Editing an antibody against the helical face of an MIT domain

The surface this antibody covers is built from helices and carries charge of both signs. It has a basic patch of arginines, an acidic stretch of glutamate and aspartate, and a scattering of glutamines and hydrophobic side chains. It belongs to an MIT domain-containing protein from Xylariales, and the sequence here may be just one domain of that protein.

Target sequence: MLATALAKANTAVQLDNTHSYTFARKYYQESCVLLSQLVNRASNEADREKLRAIRQTYLHRIEQLGDLLEAES

Starting antibody Fv: VH: QVQLQQSGPRLVRPSQTLSLTCAISGDSVSSSGDFWSWIRQSPSRGLEWLGRTYYHSRWRNEYAVSVKSRITVNPDTSRNQFTLQLNSVTPEDTALYYCARTGNDYGPYAFDYWGQGTLVTVSS VL: QSALTQPASVSGSPGQSITISCTGTSSDVGNSLPVTWYQQHPDKAPKVLLYYYSLRPSGVSSRFSGSKSGNTASLTISGLQAEDQADYHCSSSPSRRRYVFGGGTKLTVL

Every structure and binding effect described here is computed, and none has been measured. Residues are numbered sequentially along each chain, and the antibody's are marked heavy or light. Each step is compared with the parent sequence, meaning the best design up to that point.

Problem: What happens with heavy Y109->N in CDR-H3 and light L33->P in CDR-L1?

Solution: The pair is predicted to impair binding and is dropped. In the parent sequence, heavy Y109 grazes target Q29 and I62, while light L33 rests against target R25. The variant has no reliable placement on the target. Losing an aromatic ring or constraining the loop with proline could each be responsible.

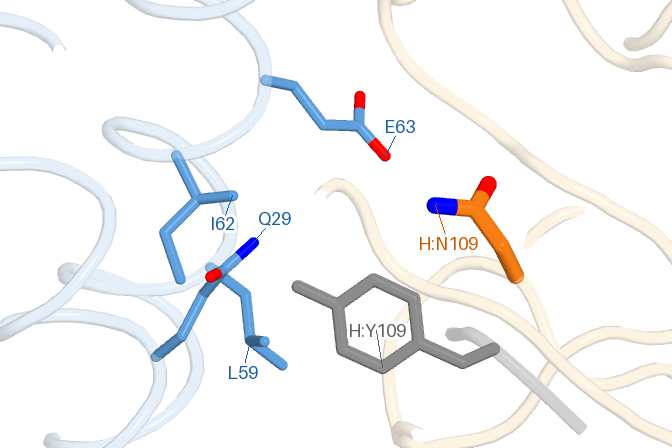
Heavy Y109->N, with the old side chain in gray, the new one in orange, and target Q29, L59, I62 and E63 in blue. These views use one predicted model apiece and draw its polar contacts as dashes; the text counts only contacts that most of the models share.

Problem: How does heavy R52->M in CDR-H2 fare alongside light P34->A in CDR-L1?

Solution: Computed binding goes down, so the parent sequence stays. Heavy R52 forms a salt bridge with target E63, and light P34 lies against target Q29. Methionine cannot supply the charge and alanine lacks proline's rigid ring, but the new pose is uncertain and the two effects cannot be separated.

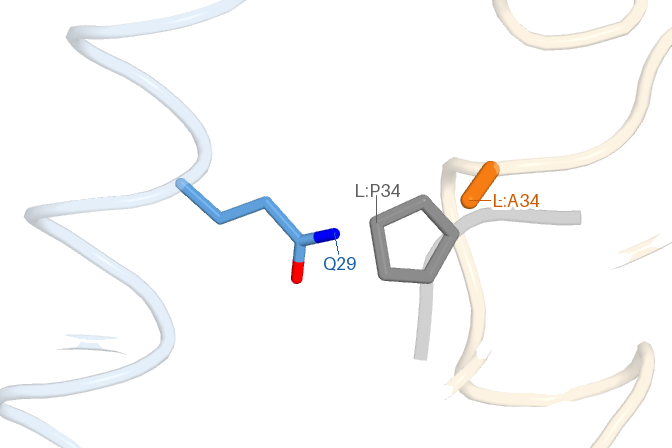
Light P34->A beside target Q29.

Problem: What does light N31->R in CDR-L1 do alone?

Solution: The variant is less likely to bind, by the model, and is set aside. The asparagine has no consistent partner on the target, and the arginine version cannot be placed with confidence, so contacts do not explain the result.

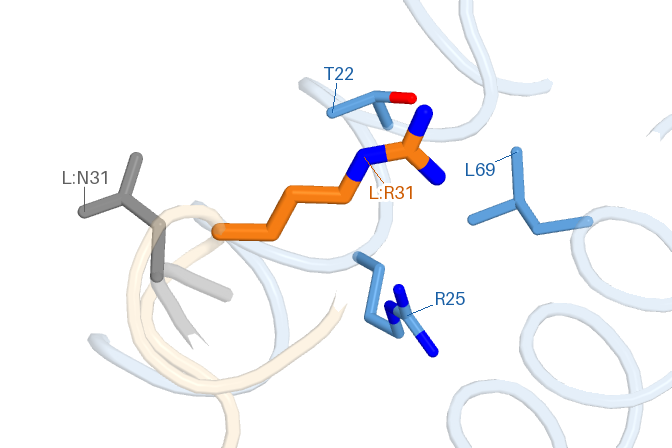
Light N31->R with target T22, R25 and L69.

Problem: What follows from heavy N104->E and heavy P108->N, both in CDR-H3?

Solution: Predicted affinity is much higher, and this becomes the parent sequence. Heavy N104 makes a hydrogen bond to target R52 and a backbone hydrogen bond with target R55. The glutamate instead forms a salt bridge with target R55, hydrogen-bonds to Q56 and leans on L59. At heavy 108, proline's packing against target L59 gives way to glancing contact with L59 and E63.

Elsewhere, heavy D105 gains a salt bridge to target R55 and a backbone hydrogen bond with target S36. Light N31 meets target T22, while heavy H56 lets go of target Q56. A better charge match to the basic patch is a plausible reason for the gain, although this step isolates neither edit.

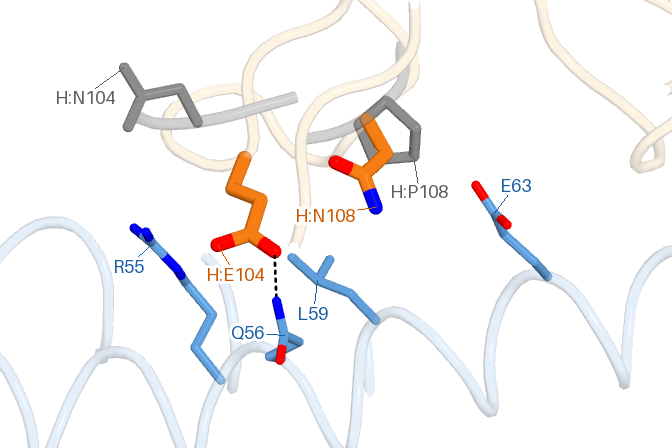
Heavy N104->E and P108->N with target R55, Q56, L59 and E63, the old binder overlaid on the new pose.

Problem: What is the effect of heavy D105->Y in CDR-H3?

Solution: It is predicted to be very harmful and is not kept. The aspartate holds target R55 through a salt bridge and target S36 through a backbone hydrogen bond. No dependable pose emerges with tyrosine, which suggests that a bulky, neutral ring is a poor substitute for a small acid here.

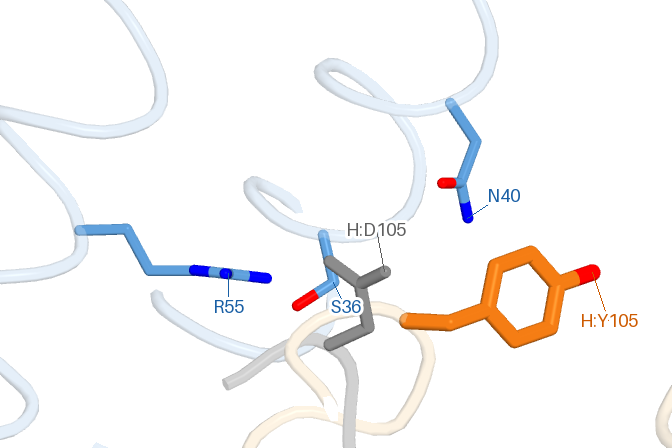
Heavy D105->Y with target S36, N40 and R55.

Problem: How does the shorter acid of heavy E104->D compare?

Solution: Computed binding goes down sharply, and glutamate stays. Aspartate keeps the salt bridge to target R55 and adds packing and a backbone hydrogen bond there, but gives up target Q56 and L59. Heavy D105 also loses its bonds to target S36 and R55, and heavy S32 its hydrogen bond to target Q56. In this parent sequence, glutamate's extra reach appears to support the surrounding network.

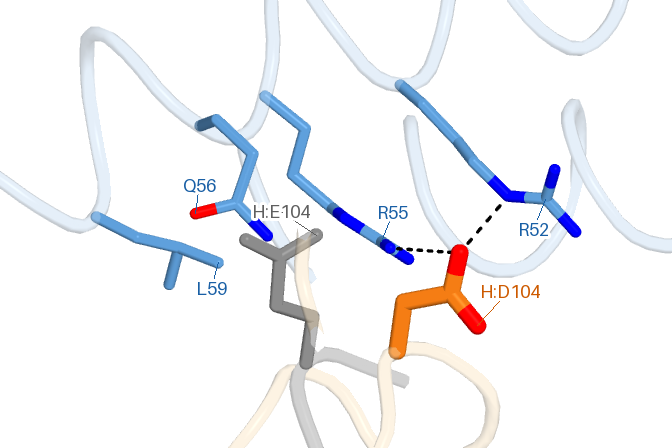
Heavy E104->D with target R52, R55, Q56 and L59.

Problem: What about light N31->G in CDR-L1 with light R96->K in CDR-L3?

Solution: The model finds this variant far less likely to bind, and both edits are discarded. Light N31 sits against target T22. Light R96 lies along target E63, Q64 and D67, holding D67 by a salt bridge and a backbone hydrogen bond. Lysine keeps the charge but lacks arginine's broad, flat guanidinium group. That may matter, though the variant's pose is unresolved and the glycine could also contribute.

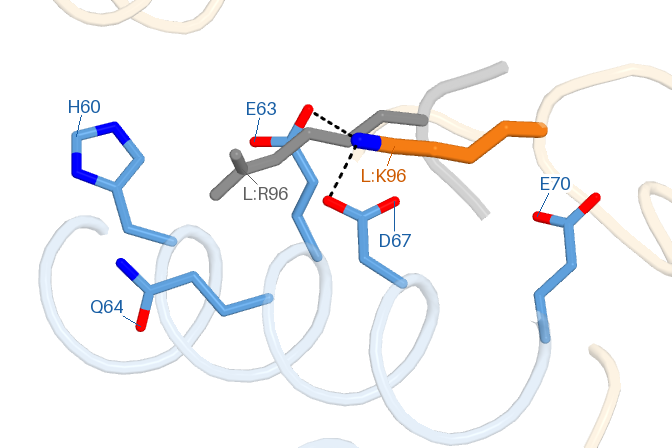
Light R96->K with target H60, E63, Q64, D67 and E70.

Problem: What does light R97->Y do in CDR-L3?

Solution: It is predicted to improve binding and is carried forward. Both arginine and tyrosine only brush target D67, so the contacts offer no clear explanation. A positive charge seems unnecessary at this position, even beside an acid.

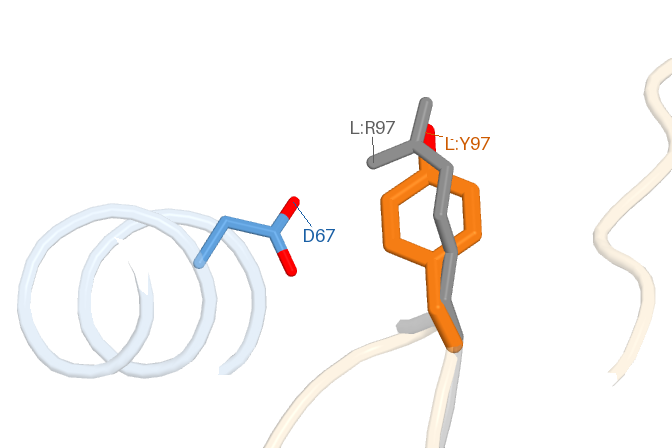
Light R97->Y beside target D67.

Problem: How do heavy G107->A in CDR-H3 and light P94->A in CDR-L3 fare together?

Solution: Predicted affinity is much lower, and neither is kept. Heavy G107 skims target L59, whereas the alanine presses on target C32. Light 94 stays in faint contact with target R25, G66 and E70. Heavy E104 trades its contacts with target Q56 and L59 for new ones with R52 and R55. Glycine and proline both influence backbone shape, so either edit might disturb its loop.

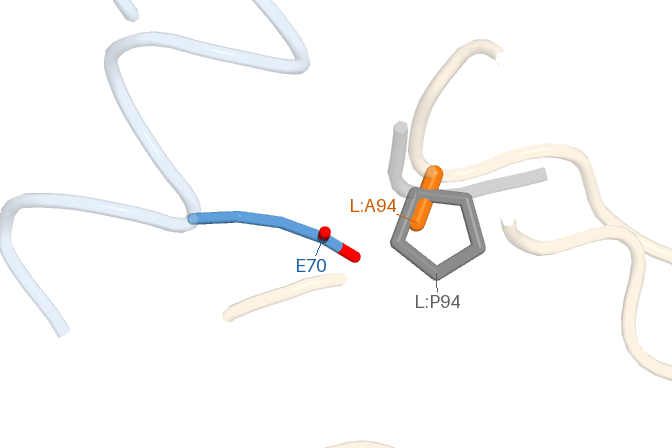
Light P94->A beside target E70.

Problem: What comes of light S95->Y in CDR-L3?

Solution: The edit is predicted to impair binding severely, leaving the parent sequence as it is. The serine nestles against target E70 and hydrogen-bonds to it. The tyrosine variant has no trustworthy pose, possibly because there is too little room for its ring.

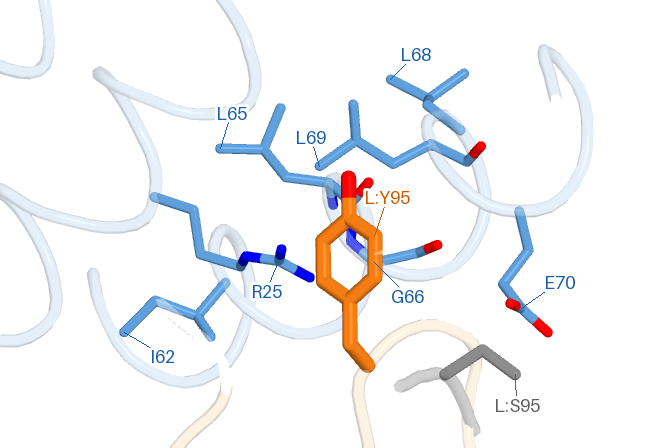
Light S95->Y overlaid on the parent sequence's pose, with target residues including R25, G66, L69 and E70.

Problem: How does heavy F35->I in CDR-H1 affect the design?

Solution: Computed binding goes up, and isoleucine joins the parent sequence. Either side chain makes only marginal contact with target E63, while heavy E104 shifts its packing from target L59 to R55. The smaller, branched residue may act indirectly on the neighbouring loop, but its own contacts do not account for the gain.

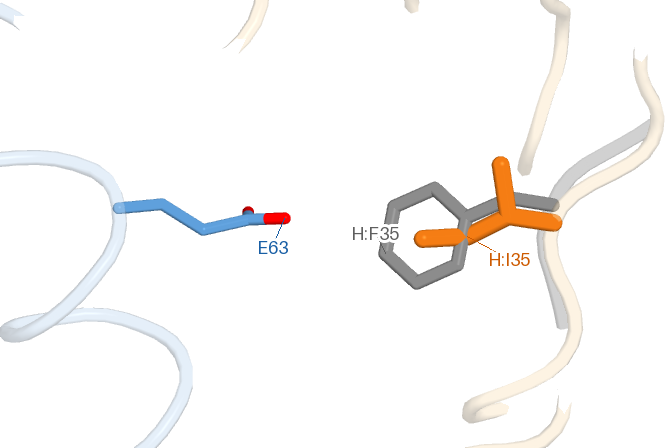
Heavy F35->I beside target E63.

Problem: What does heavy D105->Y do in this updated parent sequence?

Solution: Predicted affinity is again far lower, so aspartate stays. Tyrosine rests on target N40, without the aspartate's bonds to target S36 and R55. Heavy E104 gains packing against target R52, but both it and heavy S32 lose their hydrogen bonds to target Q56. The disruption thus seems to spread beyond the missing salt bridge.

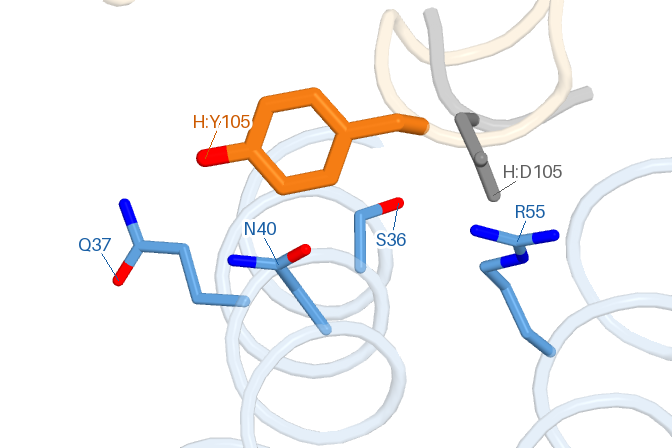
Heavy D105->Y with target S36, Q37, N40 and R55.

Problem: What happens when heavy E104->D comes with light S32->Q in CDR-L1?

Solution: The pair is predicted to be harmless but brings no clear gain, and the parent sequence is retained. Aspartate keeps both the salt bridge to target R55 and the hydrogen bond to target Q56, though not glutamate's packing. Light 32 lies against target K26 either way. Keeping the Q56 bond may be why aspartate is tolerated this time, whether that is due to the glutamine or to the edits adopted in between.

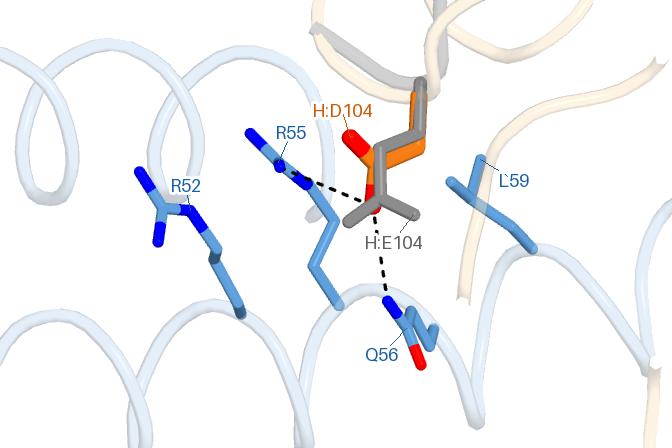
Heavy E104->D with target R52, R55, Q56 and L59.

Problem: What is the result of pairing light N31->R with light S95->G?

Solution: This variant is more likely to bind, by the model, and both edits are adopted. Arginine keeps the asparagine's packing against target T22 and its backbone hydrogen bond with target R25. Glycine gives up serine's hydrogen bond to target E70 and just grazes target E63, G66, D67 and E70. Heavy S32 gains a backbone hydrogen bond with target Q56, while light S32 leaves target K26. The arginine alone lowers computed binding in an earlier parent sequence, so the benefit may come from the glycine, the combination or the changed surroundings.

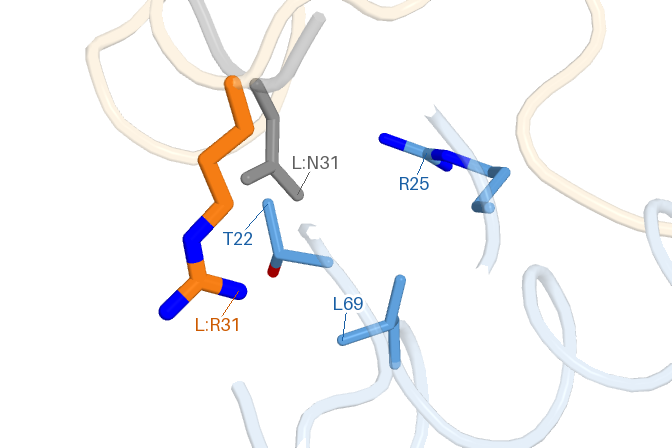
Light N31->R with target T22, R25 and L69.

Problem: What does light P94->A do by itself?

Solution: Computed binding falls steeply, and proline stays. Both residues sit against target E70, so the differences lie elsewhere. Hydrogen bonds disappear between heavy S32 and target Q56, heavy Y109 and target Q29, and light R31 and target R25, although heavy N108 gains packing against target E63. Proline probably holds CDR-L3 in a shape that helps seat both chains.

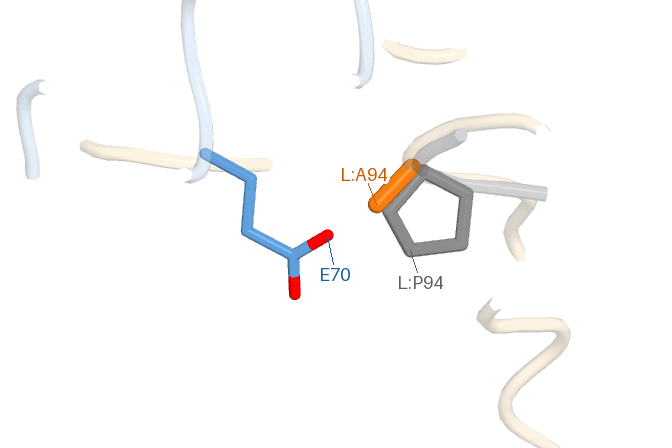
Light P94->A next to target E70.

Problem: How does heavy S32->R in CDR-H1 fare with light R96->K?

Solution: Together they are predicted to be very harmful, and neither is adopted. Heavy S32 hydrogen-bonds with target R52 and Q56, while light R96 lies against target E63 and holds D67 by a salt bridge and a backbone hydrogen bond. The variant cannot be positioned reliably. An arginine near target R52 could bring crowding and repulsion, and lysine could fit the acidic stretch less well, but neither is tested alone.

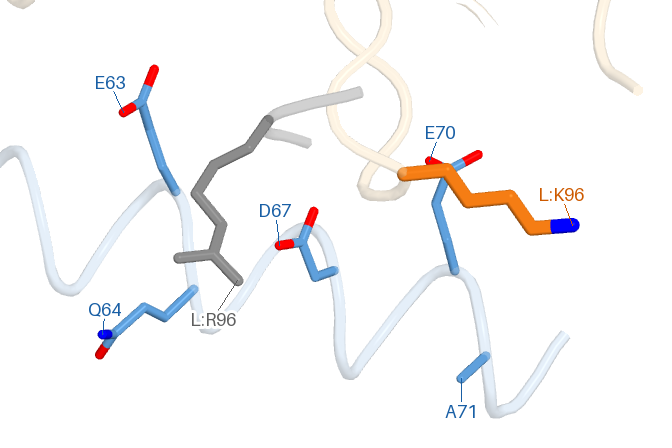
Light R96->K overlaid on the parent sequence's pose, with target E63, Q64, D67, E70 and A71.

The best design of the series carries heavy F35->I, N104->E and P108->N with light N31->R, S95->G and R97->Y. Its predicted affinity is much higher than that of the start, and its interface is modelled with confidence.

Final sequence: VH: QVQLQQSGPRLVRPSQTLSLTCAISGDSVSSSGDIWSWIRQSPSRGLEWLGRTYYHSRWRNEYAVSVKSRITVNPDTSRNQFTLQLNSVTPEDTALYYCARTGEDYGNYAFDYWGQGTLVTVSS VL: QSALTQPASVSGSPGQSITISCTGTSSDVGRSLPVTWYQQHPDKAPKVLLYYYSLRPSGVSSRFSGSKSGNTASLTISGLQAEDQADYHCSSSPGRYRYVFGGGTKLTVL

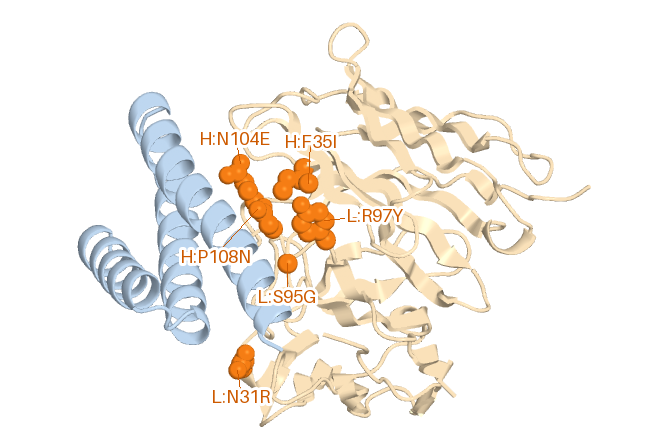
The whole final complex, with the target in pale blue, the antibody in pale orange and the side chains that differ from the start as orange spheres.

The predictions favor a binder that meets each charged patch with the opposite charge. Heavy E104 and D105 supply acids for the patch at target R52 and R55, and heavy E104 and the small, polar heavy S32 hydrogen-bond to target Q56. Glutamate is the more dependable acid at heavy 104. Along the acidic stretch, heavy R52, light R96 and light R98 pair with target E63, D67 and E70 respectively. Light L33, P34, Y52 and L55 add nonpolar and aromatic packing over target R25, Q29 and V33.

Around these contacts, the predictions favor proline at light 94, a small residue at light 95, tyrosine over arginine at light 97, and isoleucine over phenylalanine at heavy 35. They argue against tyrosine at heavy 105 or light 95 and against alanine at light 94. Lysine at light 96 also calls for caution, although the evidence against it comes only from paired edits.